The starting design was a 112-residue nanobody that sat against a largely helical face of an OTU domain-containing protein, holding on with its CDR loops and part of its framework.

Target sequence: MPNLGESFTKIDVPADGSCLFWAVALAYLTPVKNNDALFRQRYEALFGNGETVTQGLDHIKNLVQNYNTYDDTFVDLVRNTFRSRVVDHIRSHENEFRAFVEGESGRSFDDYLQDMKNPNTWGGEPEIRAMSTMLGADNHQRIS

Starting nanobody: EVQLVESGGGLVQAGGSLRLSCVASGINVSDALLAWYRQPPGNERDWVATIYIGVIVYADSVKGRFTVSRDNAKNTLYLQMNSLEPEDTATYYCWDFLRQIWGQGTLVTVSS

In silico complex, binder last:
Amino acid sequence: MPNLGESFTKIDVPADGSCLFWAVALAYLTPVKNNDALFRQRYEALFGNGETVTQGLDHIKNLVQNYNTYDDTFVDLVRNTFRSRVVDHIRSHENEFRAFVEGESGRSFDDYLQDMKNPNTWGGEPEIRAMSTMLGADNHQRIS
Amino acid sequence: EVQLVESGGGLVQAGGSLRLSCVASGINVSDALLAWYRQPPGNERDWVATIYIGVIVYADSVKGRFTVSRDNAKNTLYLQMNSLEPEDTATYYCWDFLRQIWGQGTLVTVSS
Repeated sequence: MPNLGESFTKIDVPADGSCLFWAVALAYLTPVKNNDALFRQRYEALFGNGETVTQGLDHIKNLVQNYNTYDDTFVDLVRNTFRSRVVDHIRSHENEFRAFVEGESGRSFDDYLQDMKNPNTWGGEPEIRAMSTMLGADNHQRIS
Repeated sequence: EVQLVESGGGLVQAGGSLRLSCVASGINVSDALLAWYRQPPGNERDWVATIYIGVIVYADSVKGRFTVSRDNAKNTLYLQMNSLEPEDTATYYCWDFLRQIWGQGTLVTVSS
């Protein structure tokens, strides 16, 4: 008997250090999975507009519509492409992130970012903060 | 309109426990990317945890002590805080990533 009030299908993601990146990517794409123009816009915000990435768009849209997170191409986009873009964002905003990263992690900024490129490294506060800015969320009132 | 309303804060002794609630309206907690943040007095807001569907990620400083959960029927996000330390003293906020909306916050004070 189905459980009333719960989702029929739970989304499962690979159990590794990329869970935060998966959560953001899926939350960003899923609401627009049936709107081609908005899907493309958000897809490119996550993964860029390189030729190989753009050629994969329709395939990934289909995977999102079917809640399939184990496809090798999708896994690679999240674990490597999106992760690298987040790391690049943090690096290009060093003035905003260096003291915070070094204070929280106890590691040098450069060592932290190099380690964050590893798909098994768990994302944390610098990454969620960077993703919020990078994905161009509207500047609606952030505190009520 | 989307609103997030936190409650359950208060004064607790070190080592104690407290459960915070975030009641949502205008969105469904079951399919929103939500987070807990905290702002210690005189400091910037710090990320605590993020939840989307069955995926939950915690900040290192709270891992093992704090647990996030949801009650979809009540449209409520919870933060169970155990083994509280004075460094956990902060105003706690819930946050909707996609809409960039914050709650008003609930104050937790941990005394030694």

Numbering runs sequentially along each chain rather than following an antibody scheme. All structures and binding effects here were computed, and only experiments could confirm them.

In CDR1, Leu33 rested on target Val24 and Ala27. CDR2 ran from target Lys10 to Ala27, with its Tyr52 against Ala23, Leu26 and Ala27. In CDR3, Phe97 lay among target Val24, Ile128, Met131, Ser132 and Leu135. From the framework, Trp47 met target Glu125 and Ile128, Glu44 formed a salt bridge with target Arg129, and Asp46 sat near the similarly charged target Glu125.

The first step combined Gly54Asn and Val57His in CDR2 with Leu98Ile in CDR3, and predicted affinity rose. Gly54 had made no consistent contact, whereas Asn54 lay against target Lys10 and hydrogen-bonded to the backbone of Ile11. Position 57 kept target Leu20, traded Cys19 for Trp122 and gained a hydrogen bond to the Gly123 backbone. Ile98 added target Ala27 to the existing Tyr28 contact. Polar side chains pairing with exposed loop backbone plausibly helped, though no swap could be credited individually. All three were carried forward.

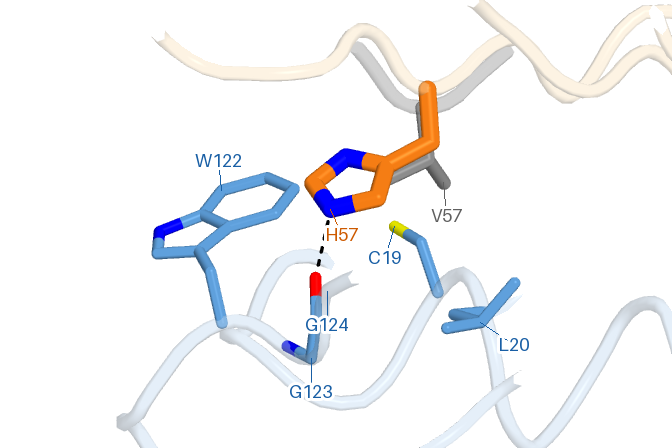
Val57His near target Leu20, Trp122 and Gly123, with the old side chain gray, the new one orange and target residues blue. Throughout, dashed lines are the polar contacts of just the one model drawn; some don't hold up in repeat predictions, and the text doesn't count them.

Leu33Ile, Tyr52Phe and Ile53Thr came next, and this variant was expected to be a much weaker binder than the best design so far. It had no reliable modelled placement, so its contacts were unknown. Previously, Tyr52 had bridged target Ile11 and the helix carrying Ala23, Leu26 and Ala27, while Ile53 touched Thr9 and Ile11. Losing the tyrosine hydroxyl, shrinking residue 53 or moving the branch point of Leu33 could each have disturbed the fit.

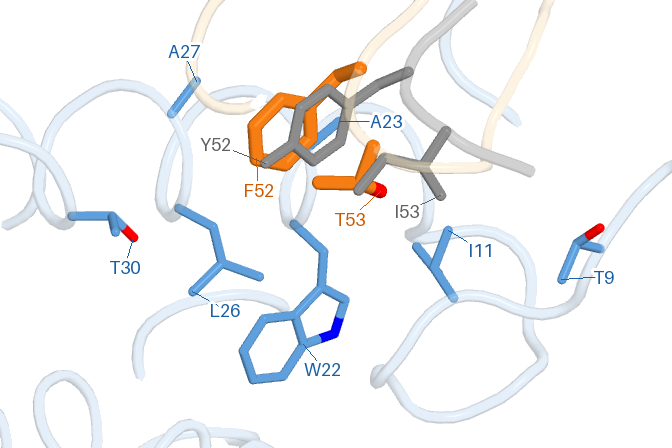
Tyr52Phe and Ile53Thr beside target Thr9, Ile11, Ala23, Leu26 and Ala27.

With Tyr52Leu alone, predicted affinity fell sharply, and the nanobody could not be positioned with any certainty. Leucine is hydrophobic, but shorter than tyrosine and without its flat ring or hydroxyl. Greasiness alone was evidently not enough to span target Ile11 and the helix around Ala23.

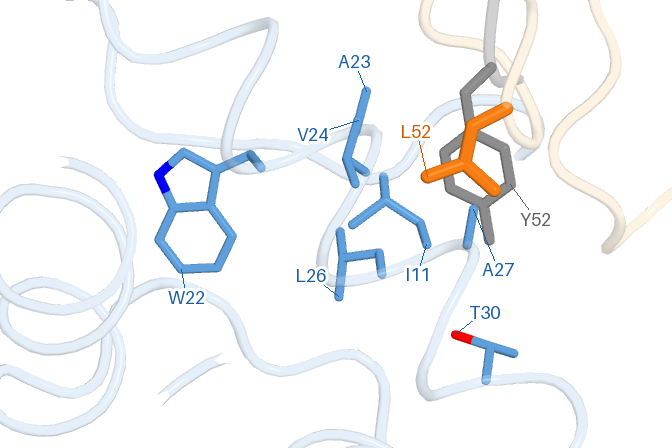
Tyr52Leu among target Ile11, Ala23, Leu26 and Ala27.

The CDR3 swap Trp95His outperformed the best design so far in silico and was kept. Trp95 had only grazed target Ser132, and His95 made no lasting contact. The nanobody shifted, bringing its Val55 against target Ala23 and breaking the hydrogen bond from His57 to target Gly123. A smaller ring may have let the binder settle differently, but the contacts did not clearly explain the gain.

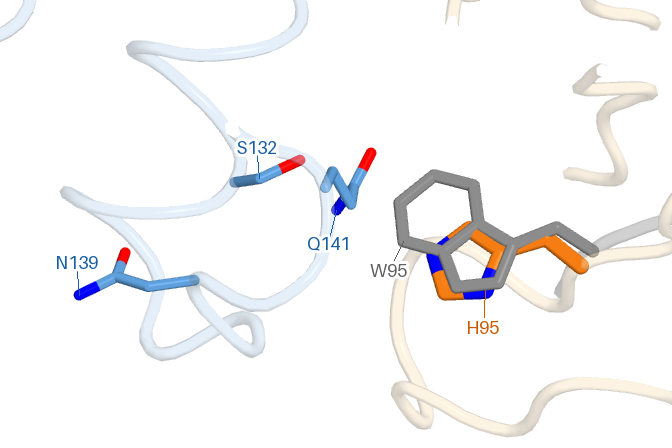
Trp95His near target Ser132, Asn139 and Gln141.

When Thr50Ile and Ile53Tyr in CDR2 were added together with Arg99Lys in CDR3, the modelled interface improved. Ile53 had touched target Thr9, Lys10, Ile11 and Tyr67; the tyrosine lay along Phe8, Thr9 and Ile11, bringing an aromatic ring to an aromatic neighbor. Position 50 went from brushing target Leu20 and Ile128 to brushing just Leu20, and neither residue at 99 engaged the target steadily. His57 also lost a contact with target Cys19. Tyr53 was the most visible change, though it was not isolated. This variant became the best design so far.

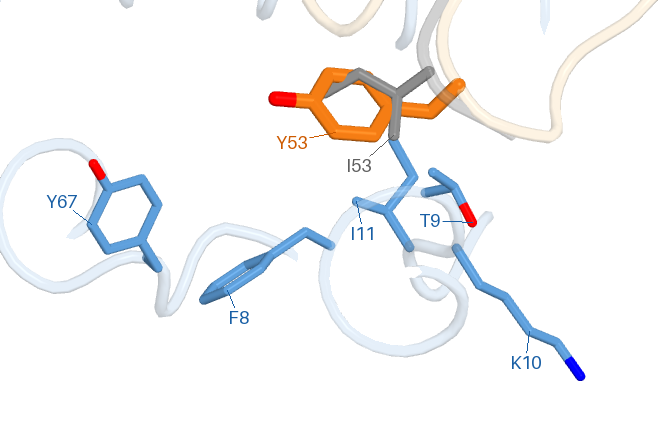
Ile53Tyr beside target Phe8, Thr9, Lys10, Ile11 and Tyr67.

Predicted affinity dropped steeply with Leu33Met, Tyr53Gln and Phe97Leu. No dependable complex emerged. The swaps removed the rings facing target Phe8 and the Ile128 and Met131 patch, and put a more flexible chain where Leu33 had met Val24 and Ala27. Any of these could have loosened the packing.

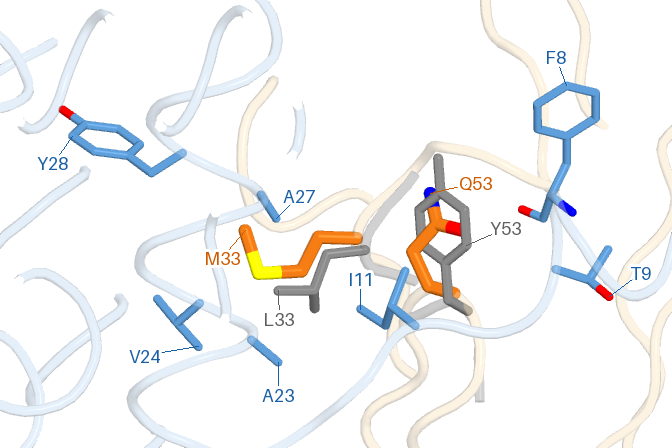
Tyr53Gln and Leu33Met, overlaid on the earlier pose, near target Phe8, Ile11, Val24 and Ala27.

Tyr52Asn, Asn54Gln and His57Phe, all in CDR2, underperformed badly in silico. The binding mode was left unresolved. Asparagine offered little to the nonpolar target surface that Tyr52 had covered, and the extra methylene of Gln54 may have misaligned the hydrogen bond to target Ile11. Phe57 kept a ring where histidine had met target Leu20 and Trp122, but its own effect was hidden.

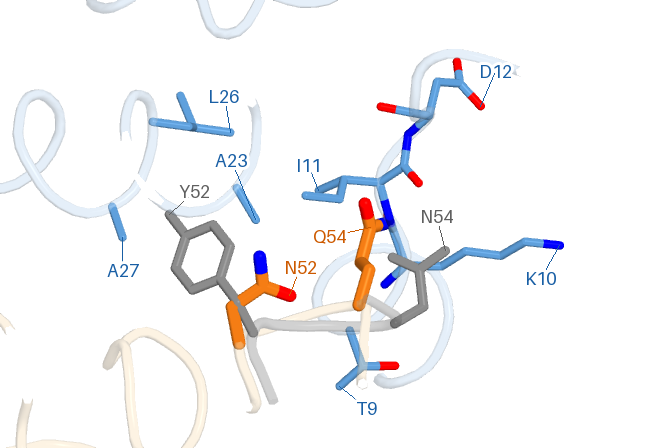
Tyr52Asn and Asn54Gln, overlaid on the earlier pose, near target Lys10, Ile11, Ala23 and Leu26.

A variant carrying Leu33Ile, Tyr52Arg and Tyr53Arg was expected to bind far more weakly. It found no convincing orientation. Both tyrosines had leaned on target Ile11 and its uncharged neighbors, where arginines would probably pay to shed water without finding a compensating partner. Nearby target Lys10 might also have repelled them.

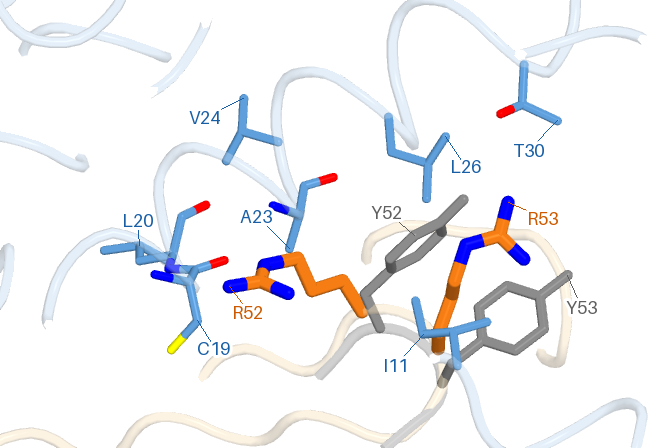
Tyr52Arg and Tyr53Arg, overlaid on the earlier pose, near target Ile11, Ala23, Val24 and Leu26.

Phe97Gly was tried by itself, and the modelled interface deteriorated severely, leaving no trustworthy pose. The phenyl ring had sat between target Val24 on one helix and Ile128, Met131 and Ser132 on another. Glycine removes that packing outright and makes the loop floppier, so the ring looked like an anchor.

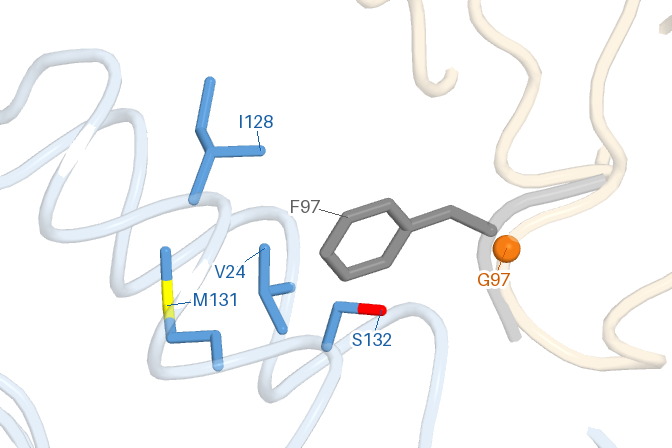
Phe97Gly, overlaid on the earlier pose, among target Val24, Ile128, Met131 and Ser132.

The step with Leu33Tyr, Tyr52Ser and Tyr53His brought a large fall in predicted affinity. Where the nanobody would sit was unclear. Tyrosine may have been too bulky for the spot Leu33 occupied against target Val24 and Ala27, serine could cover little of the Tyr52 footprint, and histidine offered a smaller, more polar ring to target Phe8.

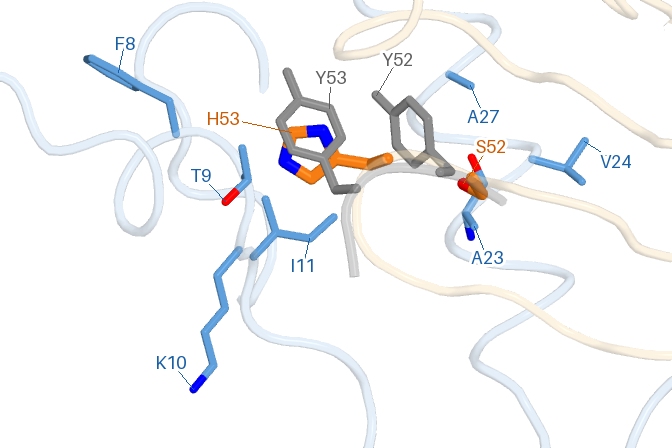
Tyr53His and Tyr52Ser, overlaid on the earlier pose, near target Phe8, Ile11, Ala23 and Ala27.

Combining Tyr52Trp, Tyr53Asn and Phe97Pro gave what was expected to be a far weaker binder, with no credible docked arrangement. Tryptophan kept position 52 aromatic, though it might have crowded target Leu26 and Ala27. Since the rings facing target Phe8 and Met131 disappeared at the same time, this said little about tryptophan itself.

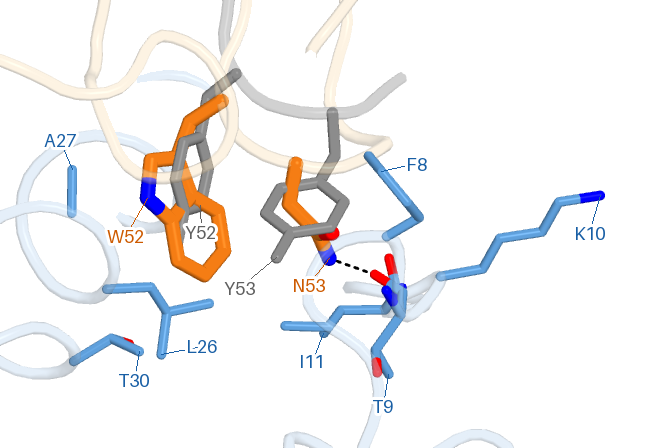
Tyr52Trp and Tyr53Asn beside target Phe8, Thr9, Ile11, Leu26 and Ala27.

His57Trp, Phe97Tyr and Ile98Arg underperformed by a wide margin in silico. Here the nanobody adopted a different pose. Trp57 left target Leu20 and Trp122 for Val24, Ile128, Met131 and Leu135, roughly the former site of Phe97. Tyr97 moved to target Val13 and Ala23, while Arg98 left Ala27 and Tyr28 for Cys19, Trp122 and a hydrogen bond to the Gly123 backbone. The two loops had roughly traded places, a reminder that plausible new contacts need not add up to a better interface.

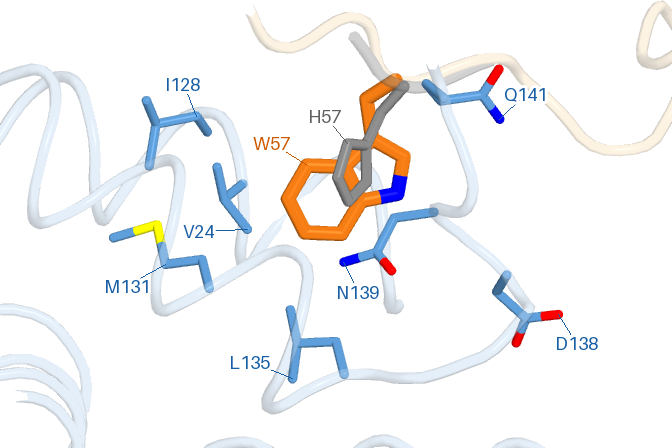
His57Trp, with the old binder overlaid on the new pose, near target Val24, Ile128, Met131 and Leu135.

Under Leu33Ile, Tyr52Arg and Phe97Tyr, the modelled interface deteriorated markedly. No pose was well supported. Besides altering the Leu33 contact and putting a charge in place of Tyr52, this introduced a hydroxyl where Phe97 had met target Val24, Ile128 and Met131. Burying it without a partner could be costly, although the change at 52 might have been enough.

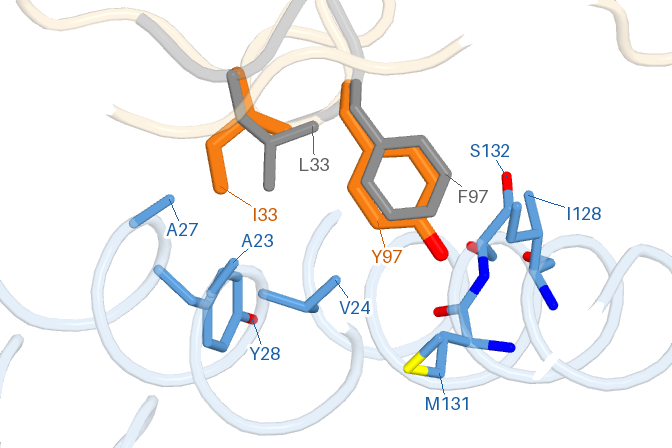
Phe97Tyr and Leu33Ile, overlaid on the earlier pose, near target Val24, Ala27, Ile128 and Met131.

For Leu33Asn, Tyr53Trp and Ile98Ser, predicted affinity was far lower, and the geometry of the complex remained uncertain. Leu33 and Ile98 had jointly covered target Val24, Ala27 and Tyr28, so small polar replacements probably left that helix face poorly matched. Whether the larger Trp53 suited target Phe8 could not be judged.

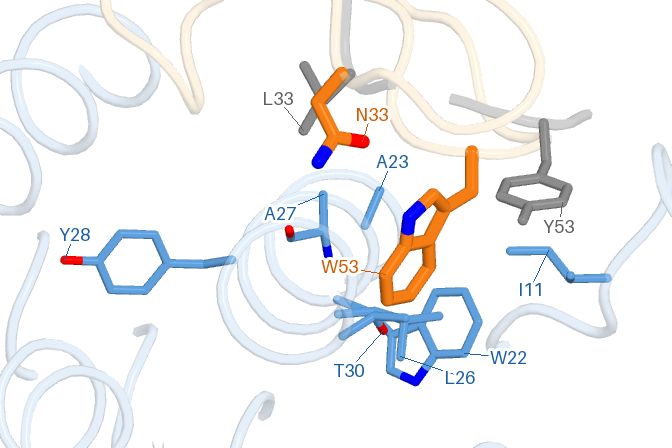
Tyr53Trp and Leu33Asn, overlaid on the earlier pose, near target Ile11, Ala23, Ala27 and Tyr28.

The swaps Tyr52Leu, Tyr53Phe and Phe97Leu were expected to make a much weaker binder. All three were hydrophobic, yet the model could not settle on a placement. Tyr52Leu had already been damaging alone, and neither a phenyl ring to face target Phe8 nor a leucine to face Ile128 and Met131 rescued it.

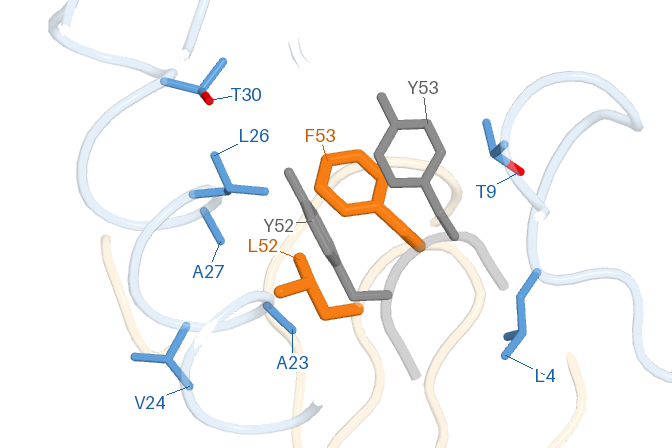
Tyr52Leu and Tyr53Phe near target Thr9, Ala23, Leu26 and Ala27.

Leu33Ile, His57Tyr and the CDR3 swap Gln100His fell far behind the best design so far in silico. The pose was again unreliable, even with Tyr52 and Phe97 intact. Gln100 had hydrogen-bonded to both the backbone and side chain of target Ser132, which a stiffer histidine might not reproduce. Tyr57 may also have crowded target Leu20 and Trp122, and Ile33 remained a suspect.

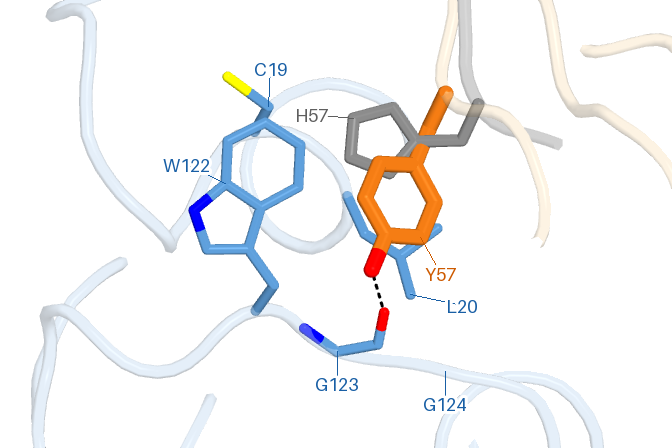
His57Tyr beside target Cys19, Leu20, Trp122 and Gly123.

With Phe97Pro as the only swap, predicted affinity fell heavily. Proline merely skimmed target Ser132, giving up the contacts with Val24, Ile128 and Met131. Elsewhere, Ile50 settled against target Leu20 and Val55 lost target Ala23. As with glycine, the likeliest cause was an unfilled hydrophobic site, perhaps worsened by an altered loop backbone.

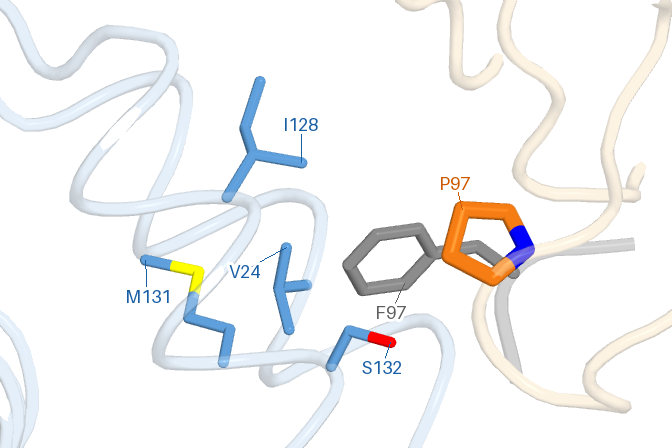
Phe97Pro among target Val24, Ile128, Met131 and Ser132.

The best design overall was the one reached in the fifth step, carrying Thr50Ile, Ile53Tyr, Gly54Asn, Val57His, Trp95His, Leu98Ile and Arg99Lys. It far outperformed the start in silico, and its interface was modelled with confidence.

Final nanobody: EVQLVESGGGLVQAGGSLRLSCVASGINVSDALLAWYRQPPGNERDWVAIIYYNVIHYADSVKGRFTVSRDNAKNTLYLQMNSLEPEDTATYYCHDFIKQIWGQGTLVTVSS

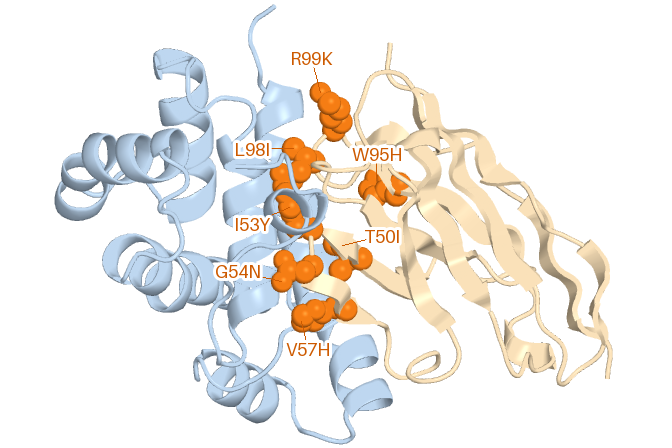
The whole final complex, with the target pale blue, the binder pale orange and side chains that differ from the start as orange spheres.

For this target, the predictions favored two aromatic anchors on the binder: Tyr52 across target Ile11, Ala23, Leu26 and Ala27, and Phe97 among target Val24, Ile128, Met131 and Ser132. These had the clearest support, because single swaps at either position sharply lowered predicted affinity. Around them, the favored design had aliphatic side chains at 33, 55 and 98 against the target's Ala23 to Tyr28 helix, Tyr53 beside target Phe8, His57 against target Leu20 and Trp122, and framework Trp47 on target Glu125 and Ile128. Amides supplied hydrogen bonds, from Asn54 to the target Ile11 backbone and from Gln100 to target Ser132. Those preferences were less certain, since none was tested alone. At 95, histidine was preferred to tryptophan despite making no steady contact.

The predictions argued most directly against leucine at 52 and glycine or proline at 97. Every combination that changed Leu33, or put charged or small polar residues on the hydrophobic patches, also fared poorly, though the blame could not be divided. Binder Asp46 remained near target Glu125, a possible repulsion that was never tested.